The binder covers a largely helical surface of a Salinimicrobium sensor of ECF-type sigma factor. Arginines crowd this surface, with a few acidic residues among them and a hydrophobic patch made of isoleucine, leucine, methionine and tyrosine. The binder is a 63-residue minibinder with four helices. All structures and binding effects described here are predicted by computation, and none is measured in a laboratory.

Target sequence: MKKLIFLFLLLLGSMTSQAQDRDEHREKIKALKTAHITEGLDLTTKEAEQFWPIYNEFQEKRRDLYRRERADIENLECMSEDEATGKLNEYVEIEKQDFLLKKQYYRDLRQIFSAKKIMQLKQLEDEFNRKLMREYRSRRENSQK

Starting binder sequence: SKRELFRKFLRELGFDEDAINDFSDEFEKLDKEEKKRALKFLKDYAPDEPSDKTDELIKKILS

The two are predicted to dock like this:
């Protein structure tokens, strides 16, 4: 009985430690972005409850849409003309659906935010990307000694 | 083009299109050593796991 419990705990510890290290780095970036946007828009609890489902759904749908494009373009030299025609049509369709996703997204945001606040969101997203690059530069400077 | 290779690299890593646009503009301003470090940094913080395809893209971007 003690040997079985000990083996089980060892397996759980080992598996969770390895996956946790990689996932923690990625989740840290997501948490930093969430905090940056929440603070920058000065979201109340109620606004955050309405905003984040809209934001996250848009991001997920947009990511799924571009995953379709990503899978196919690299093999152009192996494609027949019929296959290439199909890929070109799919590319145009992806651009159309991206526009429609954005249109619906901004319509949904307008139910809770002014146009100015939505433009502030876009500015905060851009600022986060610059902040992320500055964090990378800061870590490098600390490695001198 | 090198810009398109870099954008493809970021898509493989799961970055959203707005981040890809911002990073692409800044990446073009970097010299070769800075580009190498930026690619390593982005690989470490990416939403998705790197693959052999991402390593191949790095070589093409830096060549």
């Amino acid at each position: 009985m003690k040997k079985l419990i000990f083996l089980f705990l060892l397996l759980l510890g080992s598996m969770t430690s390895q996956a946790q290290d990689r996932d923690e780095h990625r989740e840290k970036i997501k948490a930093l972005k969430t905090a940056h946007i929440t603070e920058g828009l000065d979201l109340t609890t109620k606004e955050a409850e309405q905003f984040w489902p809209i934001y996250n759904e848009f991001q997920e749908k947009r990511r799924d849409l571009y995953r379709r494009e990503r899978a196919d373009i690299e093999n152009l030299e192996c494609m027949s003309e019929d296959e290439a025609t199909g890929k070109l049509n799919e590319y145009v369709e992806i651009e159309k659906q991206d526009f429609l996703l954005k249109k619906q997204y901004y319509r949904d945001l307008r139910q809770i935010f002014s146009a100015k606040k939505i433009m502030q969101l876009k500015q905060l997203e851009d600022e986060f990307n610059r902040k992320l690059m500055r964090e990378y530069r800061s870590r490098r400077e600390n490695s001198q000694k | 083009s090198k810009r398109e290779l870099f954008r493809k690299f970021l898509r493989e890593l799961g970055f959203d299109e707005d981040a890809i646009n911002d990073f692409s503009d800044e990446f073009e301003k970097l010299d070769k050593e800075e580009k190498k470090r930026a690619l390593k940094f982005l690989k470490d913080y990416a939403p998705d796991e790197p693959s052999d395809k991402t390593d191949e893209l790095i070589k093409k971007i830096l060549s």

In the starting model, binder F23, F41 and Y45 cover the hydrophobic target residues I29, L132, M133 and Y136. Binder D18, D48 and K53 form salt bridges with target R62, R63 and E74, respectively. Each mutant is built on the best design so far and compared with it.

G to D at position 14 gives a predicted loss. Binder G14, in the loop after helix 1, only grazes target R63 and R70, and the mutant cannot be placed reliably on the target. An acid might seem to suit those arginines, but the loop may depend on the small size or backbone freedom of glycine. G14 stays.

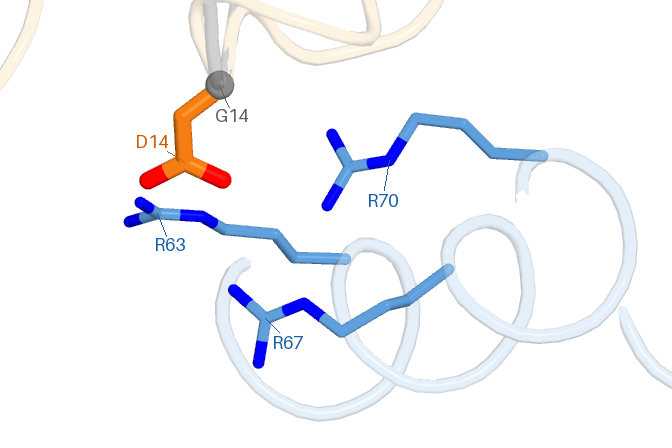
G to D at position 14, laid onto the earlier design's pose, with the old side chain in gray, the new one in orange and target R63, R67 and R70 in blue. These views use one predicted model apiece and draw its polar contacts as dashes; the description keeps to bonds found in a majority of the models.

With A to Y at position 19, the modelled interface deteriorates. The alanine in binder helix 2 makes marginal contact with target N129. No dependable pose emerges with tyrosine, so crowding by its large ring is only a possible explanation. The mutation is dropped.

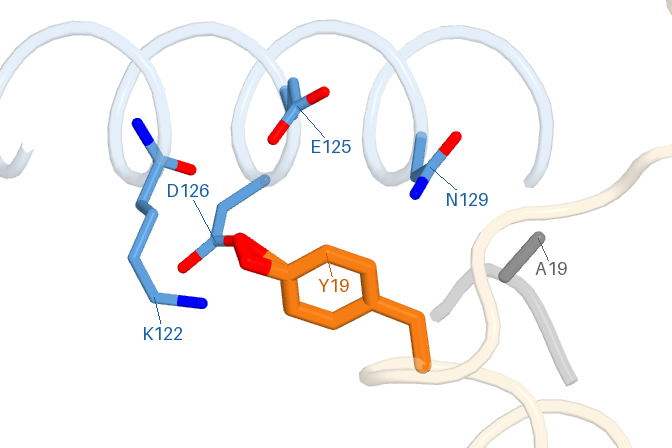
A to Y at position 19, with target K122, E125, D126 and N129.

D to N at position 18 together with K to G at position 53 is predicted to be severely damaging. Binder D18 in helix 2 and K53 in helix 4 pair with target R62 and E74, and the mutant, whose placement is uncertain, lacks both charges. Glycine may also weaken the helix. The two effects cannot be separated, and the starting design remains the best so far.

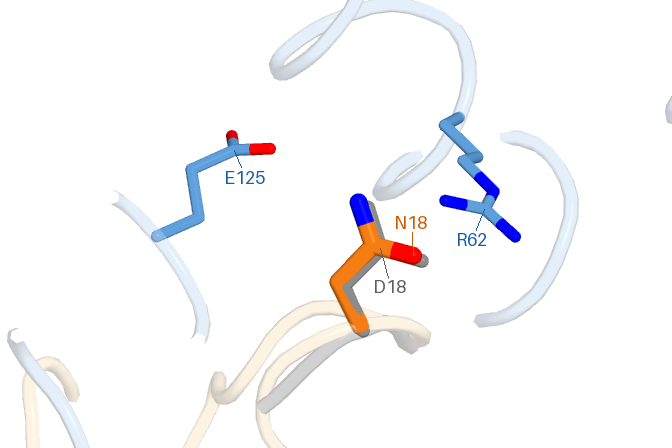
D to N at position 18, laid onto the earlier design's pose beside target R62 and E125.

D to L at position 16 together with P to Y at position 47 gives a predicted gain. Both sit in binder loops. D16 hardly reaches target Q59, whereas L16 rests against target R62, R63 and Y66, where the aliphatic stems of the arginines and the aromatic ring plausibly suit a nonpolar side chain. Binder P47 has a backbone hydrogen bond to target R26, while Y47 instead lies against target R63 and hydrogen bonds to it. Binder E12 loses its packing against target R70. Neither mutation can be credited alone, and both are carried forward.

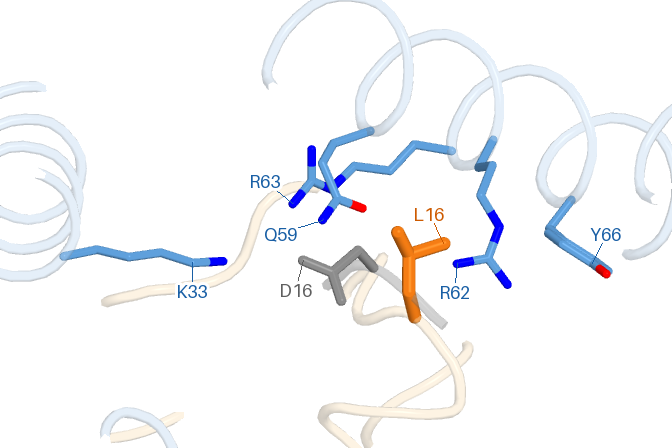
D to L at position 16, with target K33, Q59, R62, R63 and Y66.

A large predicted loss follows L to Q at position 16 combined with A to I at position 46. Beforehand, binder L16 contacts target R62, R63 and Y66, and the backbone of binder loop residue A46 hydrogen bonds to target R26. The mutant has no trustworthy pose. Polar glutamine may pack less well than leucine, or branched isoleucine may distort the loop. Neither is kept.

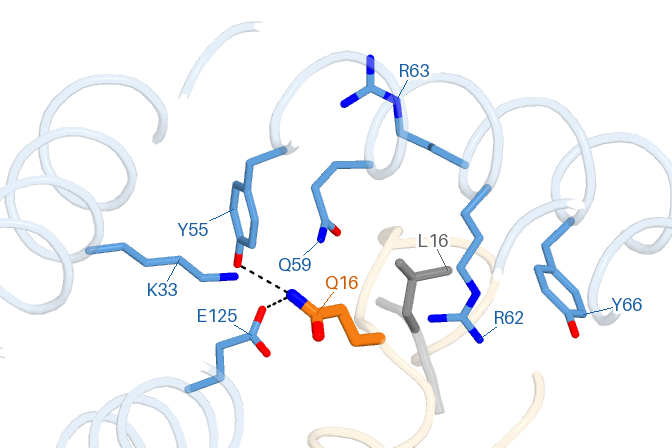
L to Q at position 16, with surrounding target residues including Q59, R62, R63 and Y66.

F to V at position 23 is predicted to be damaging. From binder helix 2, the phenylalanine reaches target N129, L132 and M133, but valine reaches only N129. Contacts also change elsewhere: binder K8 gains a salt bridge to target E74, for example, while binder E34 loses one to target R137. The likely cost is poorer cover of the hydrophobic patch, and F23 is retained.

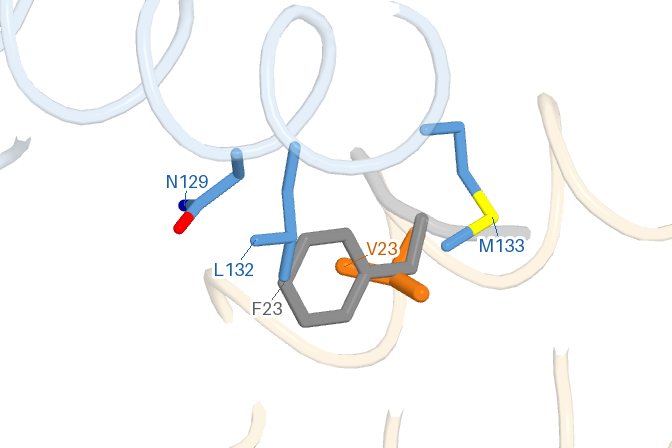
F to V at position 23, with target N129, L132 and M133.

A to I at position 38 is predicted to be advantageous. In binder helix 3, alanine touches only target Y136, while isoleucine spans target M133, Y136 and R137, apparently filling space over the patch. Neighbouring binder R37 gains hydrogen bonds to the backbone of target R137 and R139, although binder E26 loses its salt bridge to target R134 and binder L42 leaves target M133. I38 joins L16 and Y47 in the best design so far.

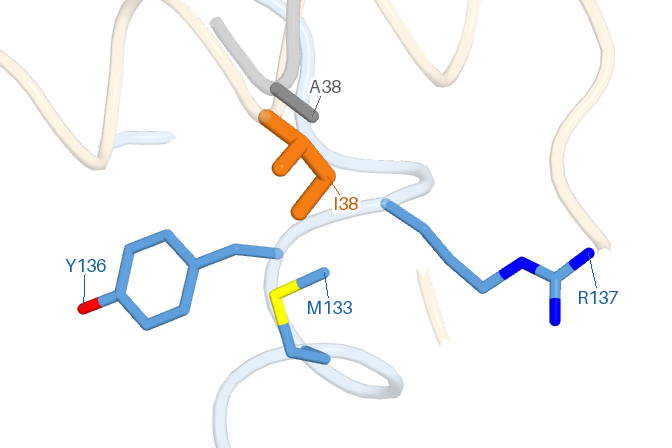
A to I at position 38, with target M133, Y136 and R137.

The modelled interface deteriorates sharply with D to H at position 44. Binder D44, near the end of helix 3, lies against target H25, and the histidine mutant cannot be positioned with confidence. Added bulk, or the loss of an acid facing an arginine-rich stretch, could be responsible. D44 stays.

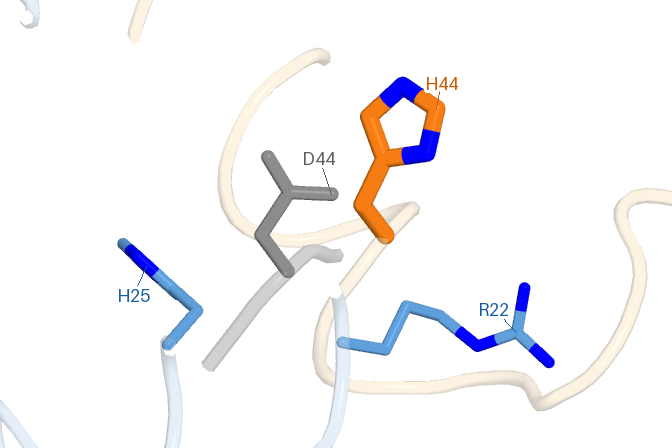
D to H at position 44, laid onto the earlier design's pose beside target R22 and H25.

F to Y at position 27 brings a large predicted loss. The phenylalanine in binder helix 2 sits against target M133, which tyrosine scarcely touches. Binder R37 also loses its hydrogen bonds to the target backbone, though binder E26 regains its salt bridge to target R134. The only addition is a hydroxyl, which suggests that this site has little room for a polar group. The mutant is set aside.

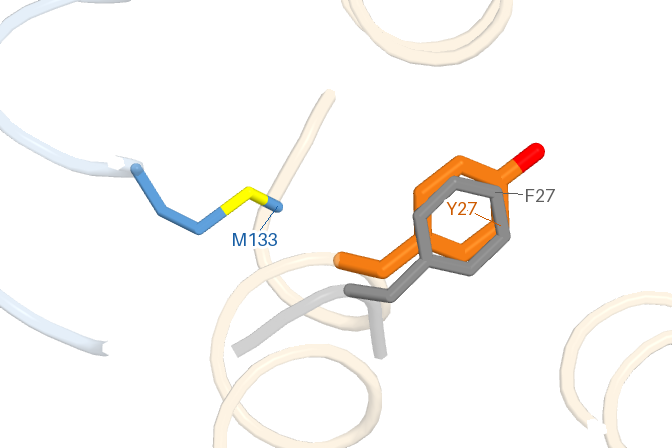
F to Y at position 27, with target M133.

L to F at position 30 paired with K to D at position 53 is predicted to be strongly damaging. Binder L30, in the loop after helix 2, contacts target R137, and binder K53 forms a salt bridge with target E74. Reversing that charge would set two acids against each other. This is a plausible cause, but the mutant's pose is unreliable and neither mutation is isolated. The pair is not adopted.

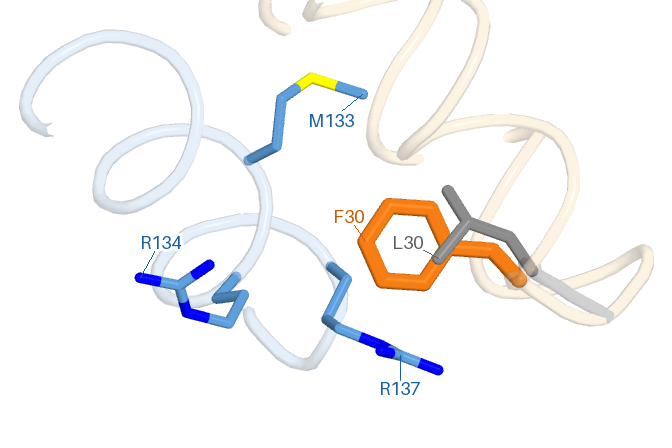
L to F at position 30, laid onto the earlier design's pose beside target M133, R134 and R137.

For E to D at position 34 with D to N at position 44, the result is a predicted loss. In binder helix 3, the shorter D34 pairs with target R140 in place of R137, while N44 keeps contact with target H25 and adds target R22. Binder E26 and D31 gain salt bridges, but binder R37 loses its hydrogen bonds to the backbone of target R137 and R139. Extra charge pairs thus need not improve a model, and the best design so far is unchanged.

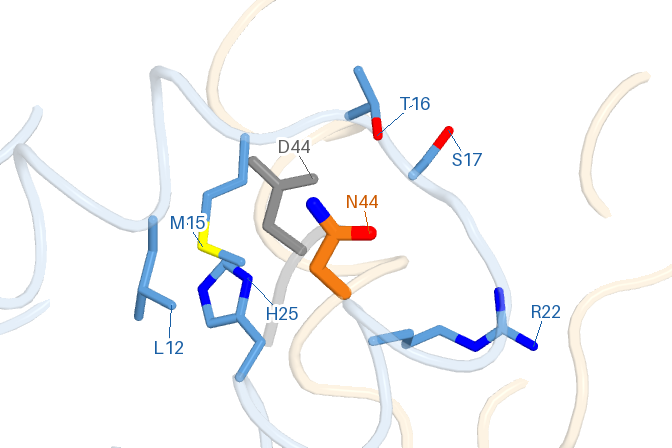
D to N at position 44, with nearby target residues including R22 and H25.

With L to F at position 30 and Y to P at position 47, the modelled interface improves. Binder F30 keeps leucine's contact with target R137 and extends to target M133, while the restored proline lies against target R63 as tyrosine does. Binder L42 returns to target M133, and binder E26 pairs with target R134 again. Fuller cover of the methionine is a reasonable explanation, though the gain belongs to the pair. It also points to D53 as the likelier problem in the earlier F30 mutant. F30 and P47 are carried forward.

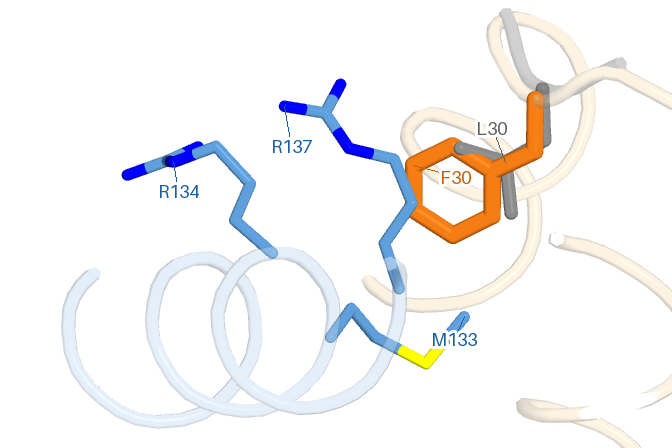
L to F at position 30, with target M133, R134 and R137.

F to I at position 23 plus E to W at position 34 produces a large predicted loss. Binder I23 keeps target M133 but loses target N129. Binder W34 spreads across target Y136, R137, R140 and E141, giving up glutamate's salt bridge to R137. Binder I38, F41 and L42 lose contact with target R137, H25 and M133, respectively, so the broad tryptophan contact may come at the expense of the surrounding fit. Either mutation could be responsible, and both are dropped.

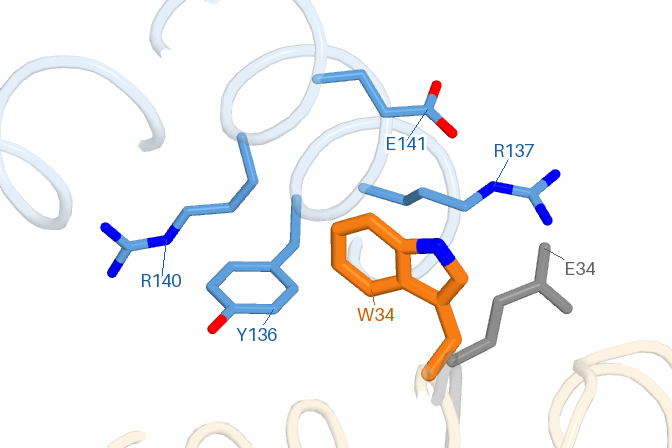
E to W at position 34, with target Y136, R137, R140 and E141.

D to E at position 48 is predicted to be highly damaging. In the best design so far, this binder loop aspartate forms salt bridges with target R67 and R70, whereas glutamate pairs with target R63. The backbone hydrogen bonds from binder R11 to target R70 and from binder A46 to target R26 disappear, as does the salt bridge from binder E49 to target R22. With the charge unchanged, side-chain length appears to govern how this loop sits. D48 is kept.

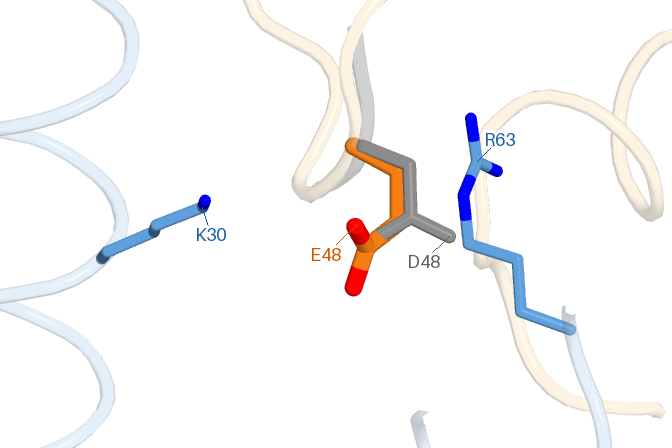
D to E at position 48, with the old binder laid onto the new pose beside target K30 and R63.

P to Q at position 47 makes the modelled interface deteriorate greatly. Binder P47 rests on target R63, and no convincing pose is found with glutamine. Proline and tyrosine both offer that arginine a ring to pack against, which a flexible polar chain may fail to replace. The proline remains.

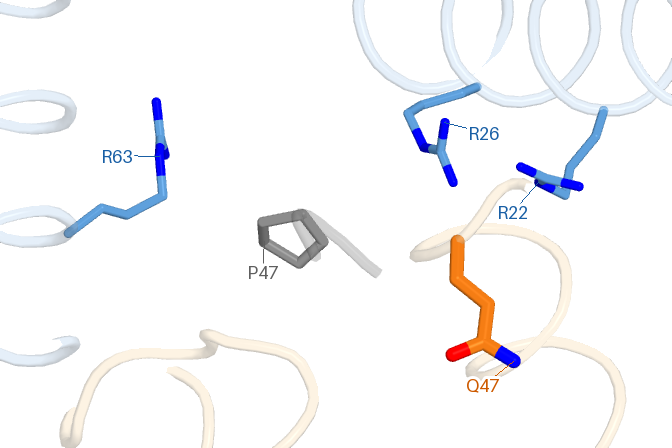
P to Q at position 47, laid onto the earlier design's pose beside target R22, R26 and R63.

A predicted gain comes from D to S at position 22. The aspartate in binder helix 2 has a salt bridge to target R130 and a hydrogen bond to target N129, but it also sits close to the like charge of target D126. Serine hydrogen bonds to D126 and still touches N129. Replacing repulsion with a hydrogen bond seems to outweigh the lost salt bridge. Among other shifts, binder D25 settles against target R130, binder E12 gains a backbone hydrogen bond to target R70, and binder I38 loses target R137. S22 enters the best design so far.

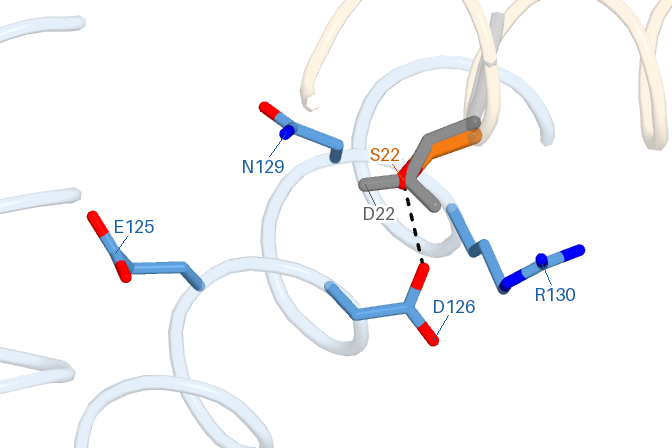
D to S at position 22, with target E125, D126, N129 and R130.

A to E at position 19 is predicted to be tolerated, with essentially no change. Where binder A19 only brushes target N129, glutamate forms a salt bridge with target R63. However, binder E12 and D18 now lie near the like charges of target E74 and E125, which may cancel the benefit. A19 is retained.

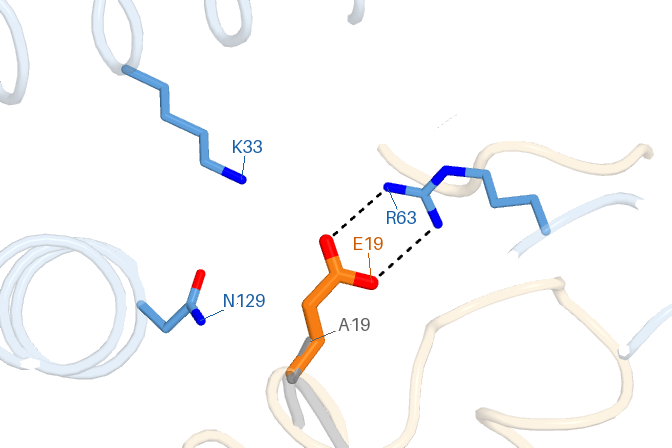
A to E at position 19, with target K33, R63 and N129.

F to S at position 6 with K to R at position 40 leads to a large predicted loss. Binder F6 in helix 1 has only a glancing contact with target M133, and binder K40 in helix 3 forms a salt bridge with target E141. Neither replacement holds a consistent target contact, and binder L16 slips off target R63. Losing the salt bridge may matter, as may removing a ring that could support the binder's own core. Neither mutation is taken forward.

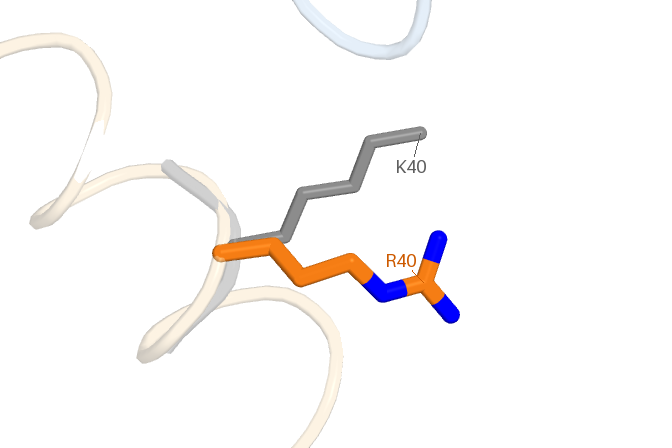
K to R at position 40, with the old binder laid onto the new pose and no target residue near enough to be drawn.

With E to D at position 12 and G to W at position 14, the modelled interface deteriorates severely. Binder E12 in helix 1 packs against target R70 and hydrogen bonds to it through the backbone, whereas D12 hardly reaches it. Binder W14 lies against target R67 and R70, but the whole binder shifts, and the contacts of binder L16 with target R63 and of binder K40 with target E141 are weakened or lost. A bulky residue in place of glycine may push the binder out of register, though the shorter acid could also contribute. Both are discarded.

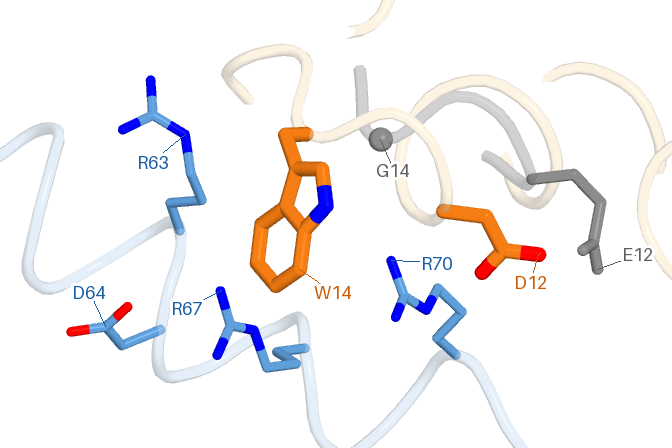
G to W at position 14 and E to D at position 12, with target R63, D64, R67 and R70.

The best design overall carries D to L at position 16, D to S at position 22, L to F at position 30 and A to I at position 38, with position 47 back at its original proline. It shows a large predicted gain over the start, and its interface is modelled with confidence.

Final binder sequence: SKRELFRKFLRELGFLEDAINSFSDEFEKFDKEEKKRILKFLKDYAPDEPSDKTDELIKKILS

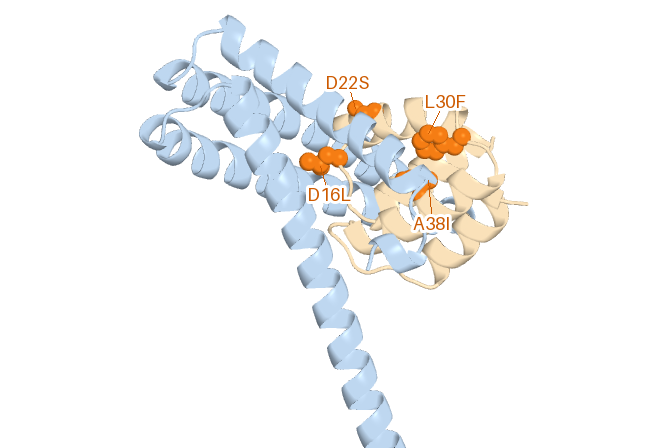
The whole final complex, with the target in pale blue, the binder in pale orange and the side chains that differ from the start as orange spheres.

Against this target, the predictions favor close nonpolar cover of the patch formed by target I29, L132, M133 and Y136. Binder F23, F27, F30 and I38 supply it, alongside F41, L42 and Y45. Single mutations support phenylalanine at positions 23 and 27 and isoleucine at 38. The support for F30, and for L16 against target R62 and R63, comes only from paired mutations. At binder position 22, a small neutral hydrogen-bonding residue is favored opposite target D126.

Around that patch, the models favor charges of matching sign and reach: binder D48 for target R67 and R70 and, on the less direct evidence of double mutants, binder E34, K40 and K53 for target R137, E141 and E74. They also favor keeping binder G14, D44 and P47. The changes they argue against are a smaller side chain at position 23, a hydroxyl on the ring at 27, a bulky aromatic at 19, histidine at 44, glutamine at 47, a longer acid at 48 and, probably, removal of the positive charge at 53.